Substitutions in an antibody Fv against a DUF2190 family protein

Target, a DUF2190 family protein from unclassified Ignavibacteriota: MPINNQTYNPLMTLTVVAGEALPANRFVDYSGNLCSAAKAALGATEIAWNNGDTASIITLGIAIVETADDFYKGDVVCTGANGKAANQSGSDPVVGRALDDASSGNYLRVLLTH

Starting Fv: VH: QVQLQESGPGLVAPSQSLSITCTVSGFSLTRSNINWVRQPPGKGLEWLGMIRFSGNTAYNSALKSRLSISKDNSKSQVFLKMNSLHTDDTARYYCARIDHGLLKYWGQGTTLTVSS VL: DIVLTQSPASLSASVGETVTITCRASGNINKDLAWYQQKQGKSPQLLVYYAYLLQDGVPSRFSGSGSGTQYSLKINSLQPEDFGSYYCQHYYNKTWTFGGGTKLEIK

A model of the two together, with the target as the first chain:
């Protein structure tokens, strides 16, 4: 299911200075960089940001994130390569729960958890 | 430990069909995507296709008409089938598991020779 | 489909030298690019992802760079264990395509 017919519901955004170019729909870490795989995320981008921008990051609610793995609805969501959504491996920090079934290379509504 | 091991016939005549098995351990196929990659002798790597944990498949468009990937979750096995073999299909065949969107875990590969 | 063109196809260098391998994509892959090392007789091993991020356990003498359609892998102070083949690979837009490879040989 593409994201264009799905709603998302950002409840809270925070700003961070982007430490690099940030694509839309990706997890961002607490330093304003694209989140690395298996790391804690501050939240997700809604739009793309340039290096040095004051980026708006969705930290609470529902965000749309590009997938690196396949998901079933209700699956645990962790960070993957390039700040994409991935399945949990081992003790990966959880960033949310999947609201959709999704294939890798697609988009997923993530209910963010903290 | 995550492990993948390929096994196949070794030598096959042209025009016949290939079946290679990837046996996995240390993880479940119900939650893993498995890719097939081949490497002709002295040549580079060529992605062949993948099977998703759902059972859905994707294939290299140049080879799609000859490829079929399937699996048996209960036996922890993934199968690569290729029809209408010719000598250009001589290669080392690998299976690999995606982890966090990357091809991190590879089997040792199995060699297929297509020869009369 | 996006095609990756690697150059050079082969490269000879001495231990201690610095080498650079390039990978050009036929379209923008937005840094969805990985580098693999393959030693003779072994399976490929991931070195770099997202064009510049090192996989855990990879020595810091390896570095990746690039964006858009132009990417490179740099190896500083070559060690004997660095000789082998190197492949770029994109994972942009639901496909996985490898470059043609670069064979790095001891001079």
């Amino acid at each position: 299911m593409p994201i264009n017919n799905q709603t998302y519901n950002p409840l809270m955004t925070l700003t961070v200075v982007a430490g690099e170019a940030l694509p839309a729909n990706r997890f961002v870490d607490y330093s304003g960089n694209l989140c690395s795989a298996a790391k804690a995320a501050l939240g997700a981008t809604e739009i793309a940001w340039n290096n040095g921008d004051t980026a708006s990051i969705i930290t609470l609610g529902i965000a749309i994130v590009e997938t690196a793995d396949d998901f079933y609805k209700g699956d645990v969501v962790c960070t993957g390569a390039n700040g994409k959504a991935a399945n949990q491996s081992g003790s990966d920090p959880v960033v949310g729960r999947a609201l959709d079934d999704a294939s890798s290379g697609n988009y997923l509504r993530v209910l963010l958890t903290h | 430990q995550v492990q993948l091991q390929e096994s196949g016939p070794g030598l096959v005549a042209p025009s016949q069909s290939l079946s290679i098995t990837c046996t996995v351990s240390g993880f479940s196929l119900t939650r893993s995507n498995i890719n097939w990659v081949r490497q002709p002798p002295g040549k580079g790597l060529e992605w062949l296709g993948m099977i998703r944990f759902s059972g859905n498949t994707a294939y290299n468009s140049a080879l799609k008409s000859r490829l079929s990937i399937s699996k048996d979750n209960s036996k922890s096995q993934v199968f690569l089938k290729m029809n209408s073999l010719h000598t250009d299909d001589t290669a080392r065949y690998y299976c690999a598991r995606i982890d966090h969107g990357l091809l991190k875990y590879w089997g040792q590969g199995t060699t297929l020779t297509v020869s009369s | 489909d996006i095609v990756l063109t690697q150059s050079p196809a082969s490269l000879s260098a001495s231990v201690g030298e610095t080498v650079t391998i390039t990978c050009r994509a036929s379209g923008n892959i937005n840094k969805d690019l990985a580098w693999y090392q393959q030693k003779q007789g072994k399976s490929p091993q991931l070195l770099v992802y997202y064009a510049y991020l090192l996989q855990d356990g990879v020595p810091s003498r390896f570095s990746g760079s690039g964006s858009g359609t132009q990417y490179s892998l740099k190896i500083n102070s070559l060690q004997p264990e660095d000789f082998g083949s190197y492949y770029c690979q994109h994972y942009y837009n639901k496909t996985w395509t490898f470059g043609g490879g670069t064979k790095l040989e001891i001079k």

The heavy chain meets a set of target aspartates: heavy Arg31 pairs with Asp75, heavy Asn33 and Arg52 engage Asp70, and heavy His100 reaches Asp92 from a patch of alanine and glycine. The light chain gathers around target Asn82, with further contacts at Glu20, Leu34, Lys84 and Gly105. Numbering is sequential along each chain and follows no antibody scheme. All structures and binding effects here are computed, not measured.

Candidate 1. Changing heavy histidine 100 to serine and light asparagine 30 to aspartate gives a predicted loss. Heavy His100 lies against target Ala37, Ala38, Gly80 and Ala86, hydrogen bonds to Asp92, and pairs backbones with Ala81. Light Asn30 has no stable contact. The variant cannot be placed reliably. Serine is probably too small for that patch, though either substitution could be responsible.

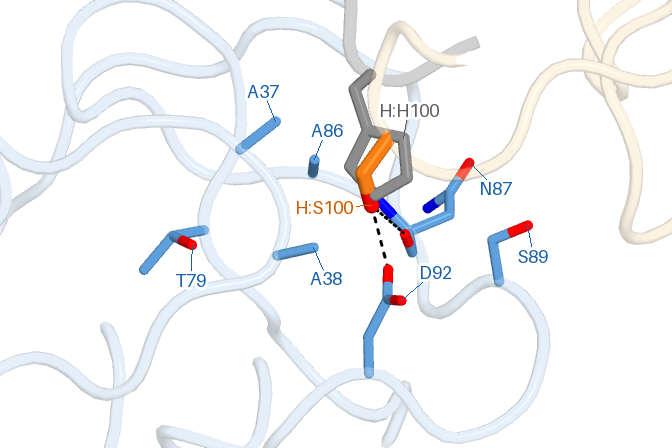
Heavy histidine 100 to serine near target Ala37, Ala86 and Asp92, with the old side chain gray, the new one orange and target residues blue. Only one of the repeated predictions is pictured each time, with dashes for its possible hydrogen bonds; the discussion ignores those that don't recur across predictions.

Candidate 2. Heavy arginine 31 to proline ranks lower than the parent sequence, still the starting Fv. The arginine forms a salt bridge with target Asp75. Proline's contacts are uncertain, but it has no charge to offer and may also constrain the loop.

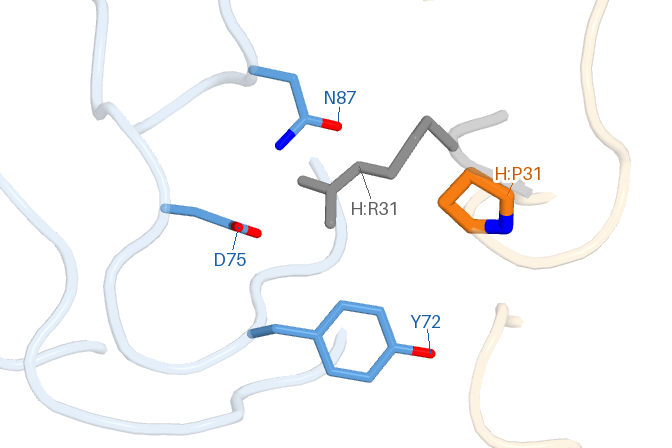
Heavy arginine 31 to proline, beside target Tyr72, Asp75 and Asn87.

Candidate 3. Together, heavy isoleucine 98 to leucine and light tyrosine 49 to leucine are expected to hurt. Heavy Ile98 only grazes target Ala68 and Asp69, while light Tyr49, a framework residue, brushes Ala81 and Asn82. No dependable arrangement emerges for the variant, and such faint contacts do not explain the loss.

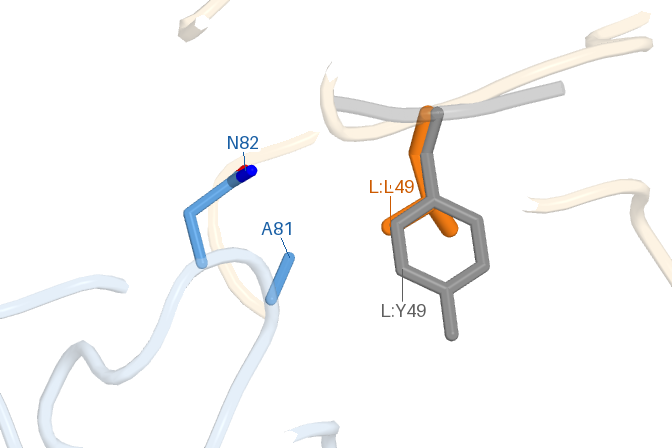
Light tyrosine 49 to leucine, beside target Ala81 and Asn82.

Candidate 4. With heavy arginine 31 changed to histidine, predicted affinity falls. The new geometry is unresolved, but histidine, shorter and mostly neutral, seems a poor partner for target Asp75.

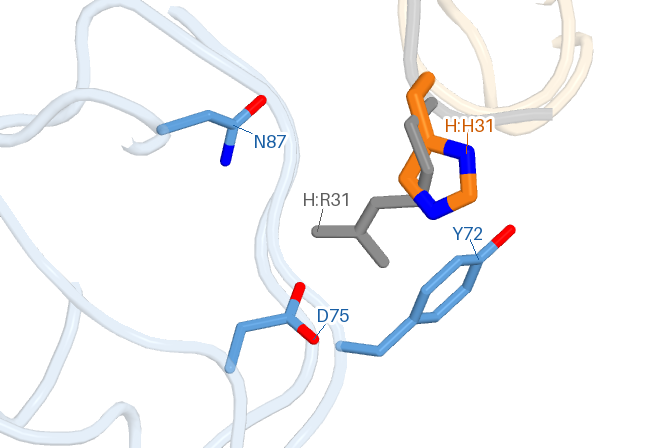
Heavy arginine 31 to histidine, near target Tyr72, Asp75 and Asn87.

Candidate 5. Combining heavy arginine 31 to histidine with light aspartate 32 to tyrosine ranks lower. Light Asp32 hydrogen bonds to target Asn82 and pairs with Lys84. The variant's placement is doubtful, but it likely gives up a salt bridge on each chain. Since the histidine is unfavorable alone, the tyrosine's share is unknown.

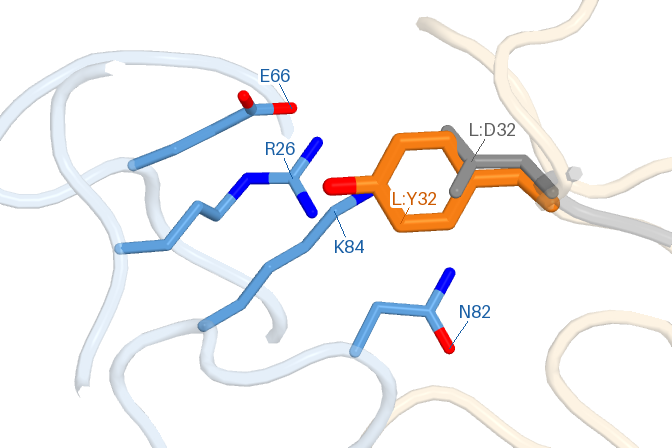
Light aspartate 32 to tyrosine, overlaid on the parent pose near target Arg26, Glu66, Asn82 and Lys84.

Candidate 6. Heavy phenylalanine 53 to methionine brings a predicted gain. Methionine keeps the ring's packing against target Asp70, Phe71 and Tyr72 and adds a backbone hydrogen bond to Asp70, while heavy Arg52 gains contact with target Ser103. A flexible side chain may let this loop settle more snugly. This candidate becomes the parent sequence.

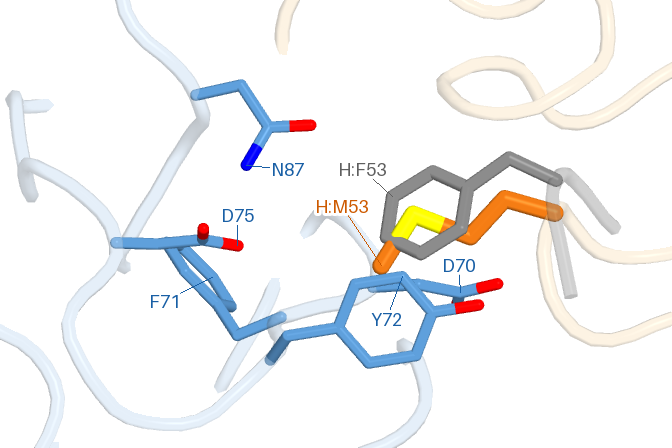
Heavy phenylalanine 53 to methionine, beside target Asp70, Phe71 and Tyr72.

Candidate 7. Heavy methionine 53 to tyrosine, with heavy aspartate 99 to leucine, ranks far lower. Heavy Met53 rests along target Asp70 to Tyr72, whereas heavy Asp99 hardly reaches Ser89. The new contacts cannot be trusted. A rigid ring might undo methionine's fit, or leucine might disturb the loop bearing heavy His100.

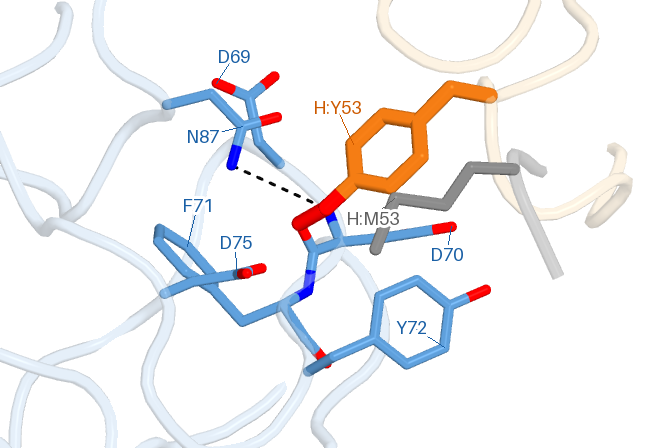
Heavy methionine 53 to tyrosine, near target Asp70, Phe71 and Tyr72.

Candidate 8. On changing light aspartate 32 to glutamate, predicted affinity rises. The hydrogen bond to target Asn82 goes, but the acid now bridges to Arg26 as well as Lys84, despite the like charge of nearby Glu66. The extra reach plausibly explains the gain. Heavy Gly101 also adds a backbone hydrogen bond to target Asp69, and light Tyr49 settles against Ala37 and Ala81. The glutamate is carried forward.

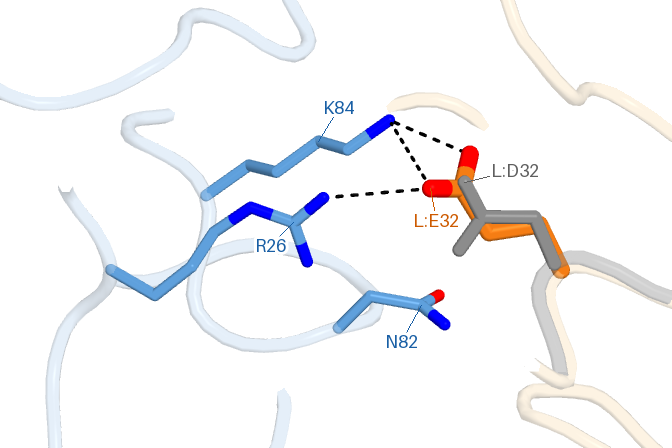
Light aspartate 32 to glutamate, with target Arg26, Asn82 and Lys84.

Candidate 9. Light tyrosine 49 to arginine produces a large predicted loss. In the parent sequence, the ring now covers target Ala37 and Ala81. Where arginine would sit is unclear, but these small nonpolar side chains presumably offer its charge no compensation.

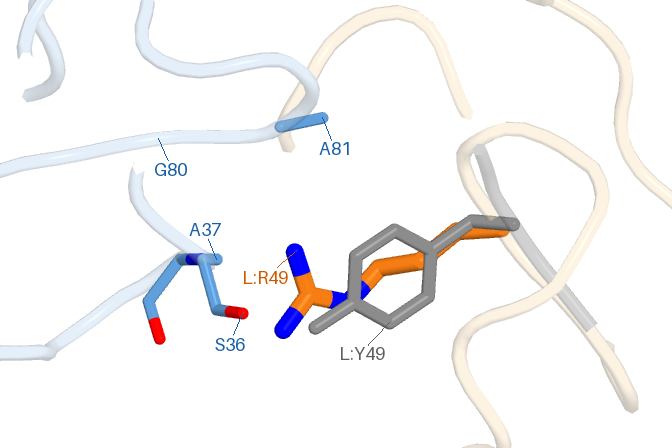
Light tyrosine 49 to arginine, overlaid on the parent pose near target Ser36, Ala37, Gly80 and Ala81.

Candidate 10. Heavy arginine 31 to leucine is expected to hurt badly. Leucine cannot keep the salt bridge to target Asp75, and the complex has no clear geometry. Taken with proline and histidine, this suggests the position needs a long, positively charged side chain.

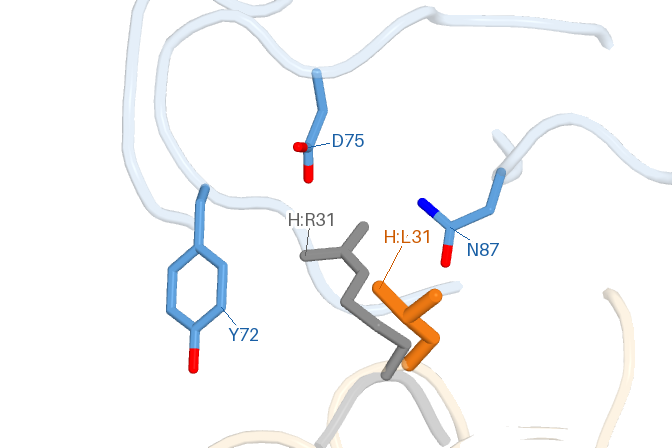
Heavy arginine 31 to leucine, overlaid on the parent pose beside target Tyr72, Asp75 and Asn87.

Candidate 11. With heavy arginine 52 to isoleucine and light tyrosine 91 to arginine, predicted affinity falls steeply. Heavy Arg52 forms a salt bridge with target Asp70, leans on Ser103 and hydrogen bonds to Ser104. Light Tyr91 both packs against and hydrogen bonds to target Asn82. Neither replacement can be located with confidence. Losing the Asp70 pairing is a plausible cause, but the effects are not separated.

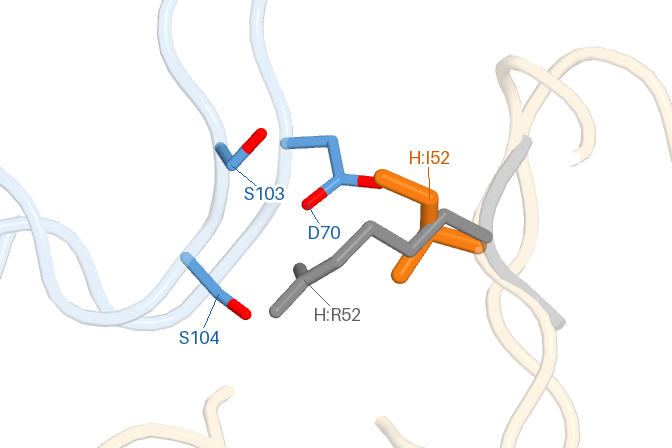
Heavy arginine 52 to isoleucine, overlaid on the parent pose near target Asp70, Ser103 and Ser104.

Candidate 12. Light tyrosine 50 to tryptophan ranks much lower. Tryptophan still lies against target Glu20, Leu34 and Asn82 but drops tyrosine's hydrogen bond to Glu20. Also lost are light Lys31's salt bridge to Glu20, light Tyr49's contact with Ala37 and heavy Asn33's hydrogen bond to Asp70. The larger ring may shift the interface enough to disturb both chains.

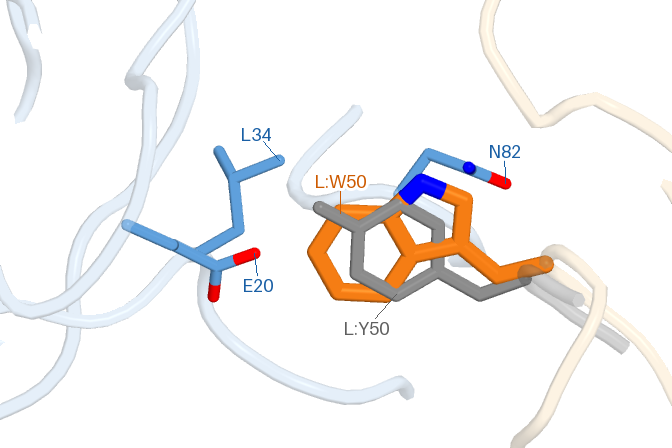
Light tyrosine 50 to tryptophan, with target Glu20, Leu34 and Asn82.

Candidate 13. Pairing heavy histidine 100 to serine with light lysine 94 to leucine gives a large predicted loss. The histidine fills the alanine-rich patch and bonds to target Asp92, while the lysine rests on target Gly105. The variant's binding mode is undetermined. As in candidate 1, suspicion falls on the serine, although it is never tested alone.

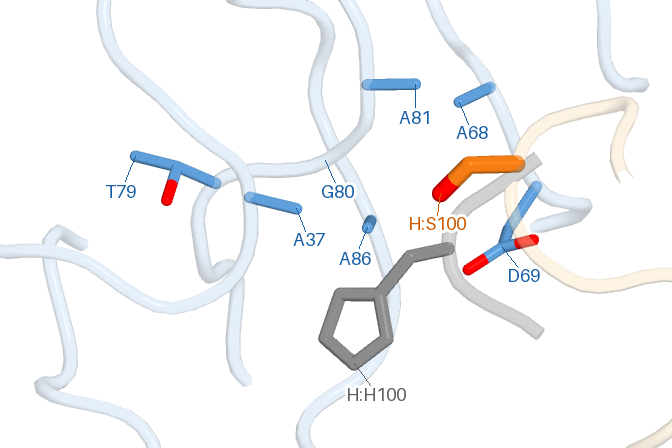
Heavy histidine 100 to serine, overlaid on the parent pose near target Ala37, Gly80, Ala81 and Ala86.

Candidate 14. Pairing light tyrosine 91 to valine with light lysine 94 to asparagine gives a large predicted gain. Valine gives up tyrosine's hold on target Asn82 and makes no lasting contact. Asparagine trades packing against target Gly105 for a hydrogen bond to Ser104. Light Glu32 now nestles against Asn82 and is no longer close to target Glu66. The gain may reflect the new bond, room for Glu32 to escape repulsion, or both. Both substitutions enter the parent sequence.

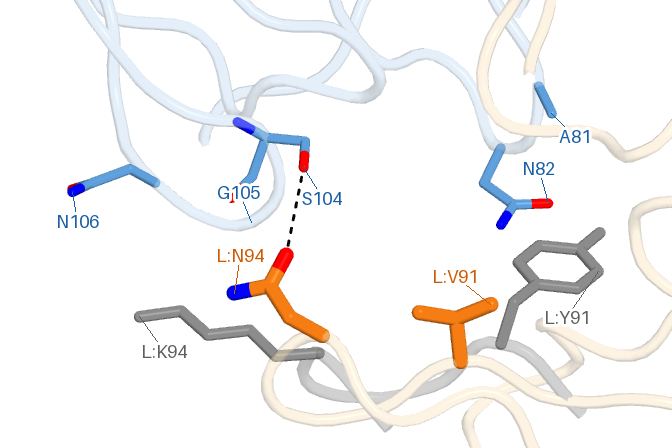
Light tyrosine 91 to valine and lysine 94 to asparagine, near target Asn82, Ser104 and Gly105.

Candidate 15. Heavy asparagine 33 to arginine, with heavy alanine 58 to valine, is expected to help. Where asparagine hydrogen bonds to target Asp70, arginine lies along it, forms a salt bridge with Asp69, and hydrogen bonds to Ser104 and the Ala68 backbone. Heavy position 58 has no consistent target contact before or after. Light Asn94 adds a bond to the Ser104 backbone, while heavy Met53 loses Phe71 and heavy Gly101 loses Asp69. The contacts point to arginine, but its effect is not isolated. Both substitutions are kept.

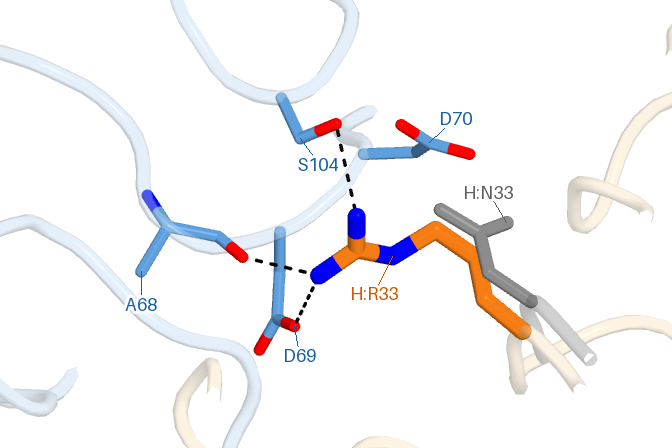
Heavy asparagine 33 to arginine, among target Ala68, Asp69, Asp70 and Ser104.

Candidate 15 is the best design overall, ranking far higher than the start with a confidently predicted interface. It carries heavy Arg33, Met53 and Val58, and light Glu32, Val91 and Asn94.

Final Fv: VH: QVQLQESGPGLVAPSQSLSITCTVSGFSLTRSRINWVRQPPGKGLEWLGMIRMSGNTVYNSALKSRLSISKDNSKSQVFLKMNSLHTDDTARYYCARIDHGLLKYWGQGTTLTVSS VL: DIVLTQSPASLSASVGETVTITCRASGNINKELAWYQQKQGKSPQLLVYYAYLLQDGVPSRFSGSGSGTQYSLKINSLQPEDFGSYYCQHVYNNTWTFGGGTKLEIK

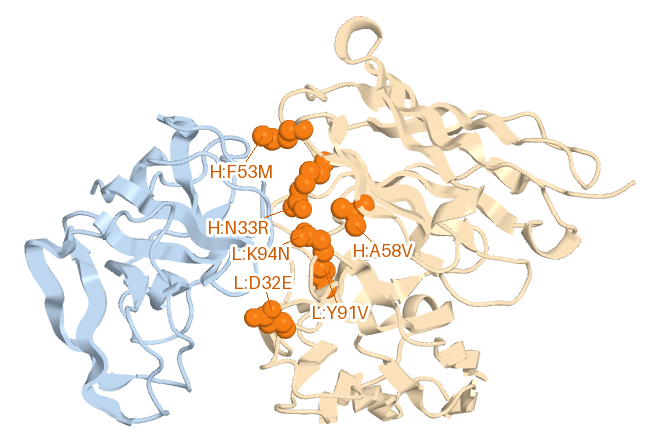
The whole final complex, with the target pale blue, the binder pale orange and side chains that differ from the start as orange spheres.

The predictions favor long positive side chains facing the target's aspartates: heavy Arg31 at Asp75, Arg33 at Asp69 and Arg52 at Asp70. Beside them, flexible methionine is preferred to phenylalanine at heavy 53. The alanine-rich patch appears to suit the rings of heavy His100 and light Tyr49. On the light chain, the favored residues are glutamate at 32 to span target Arg26 and Lys84, tyrosine at 50 over Leu34 and Asn82, and a compact Val91 together with a polar Asn94 that bonds to Ser104. The predictions argue against removing the charge at heavy 31, placing arginine at light 49 or enlarging light 50 to tryptophan. From paired substitutions only, they also discourage shrinking heavy His100 or replacing heavy Arg52.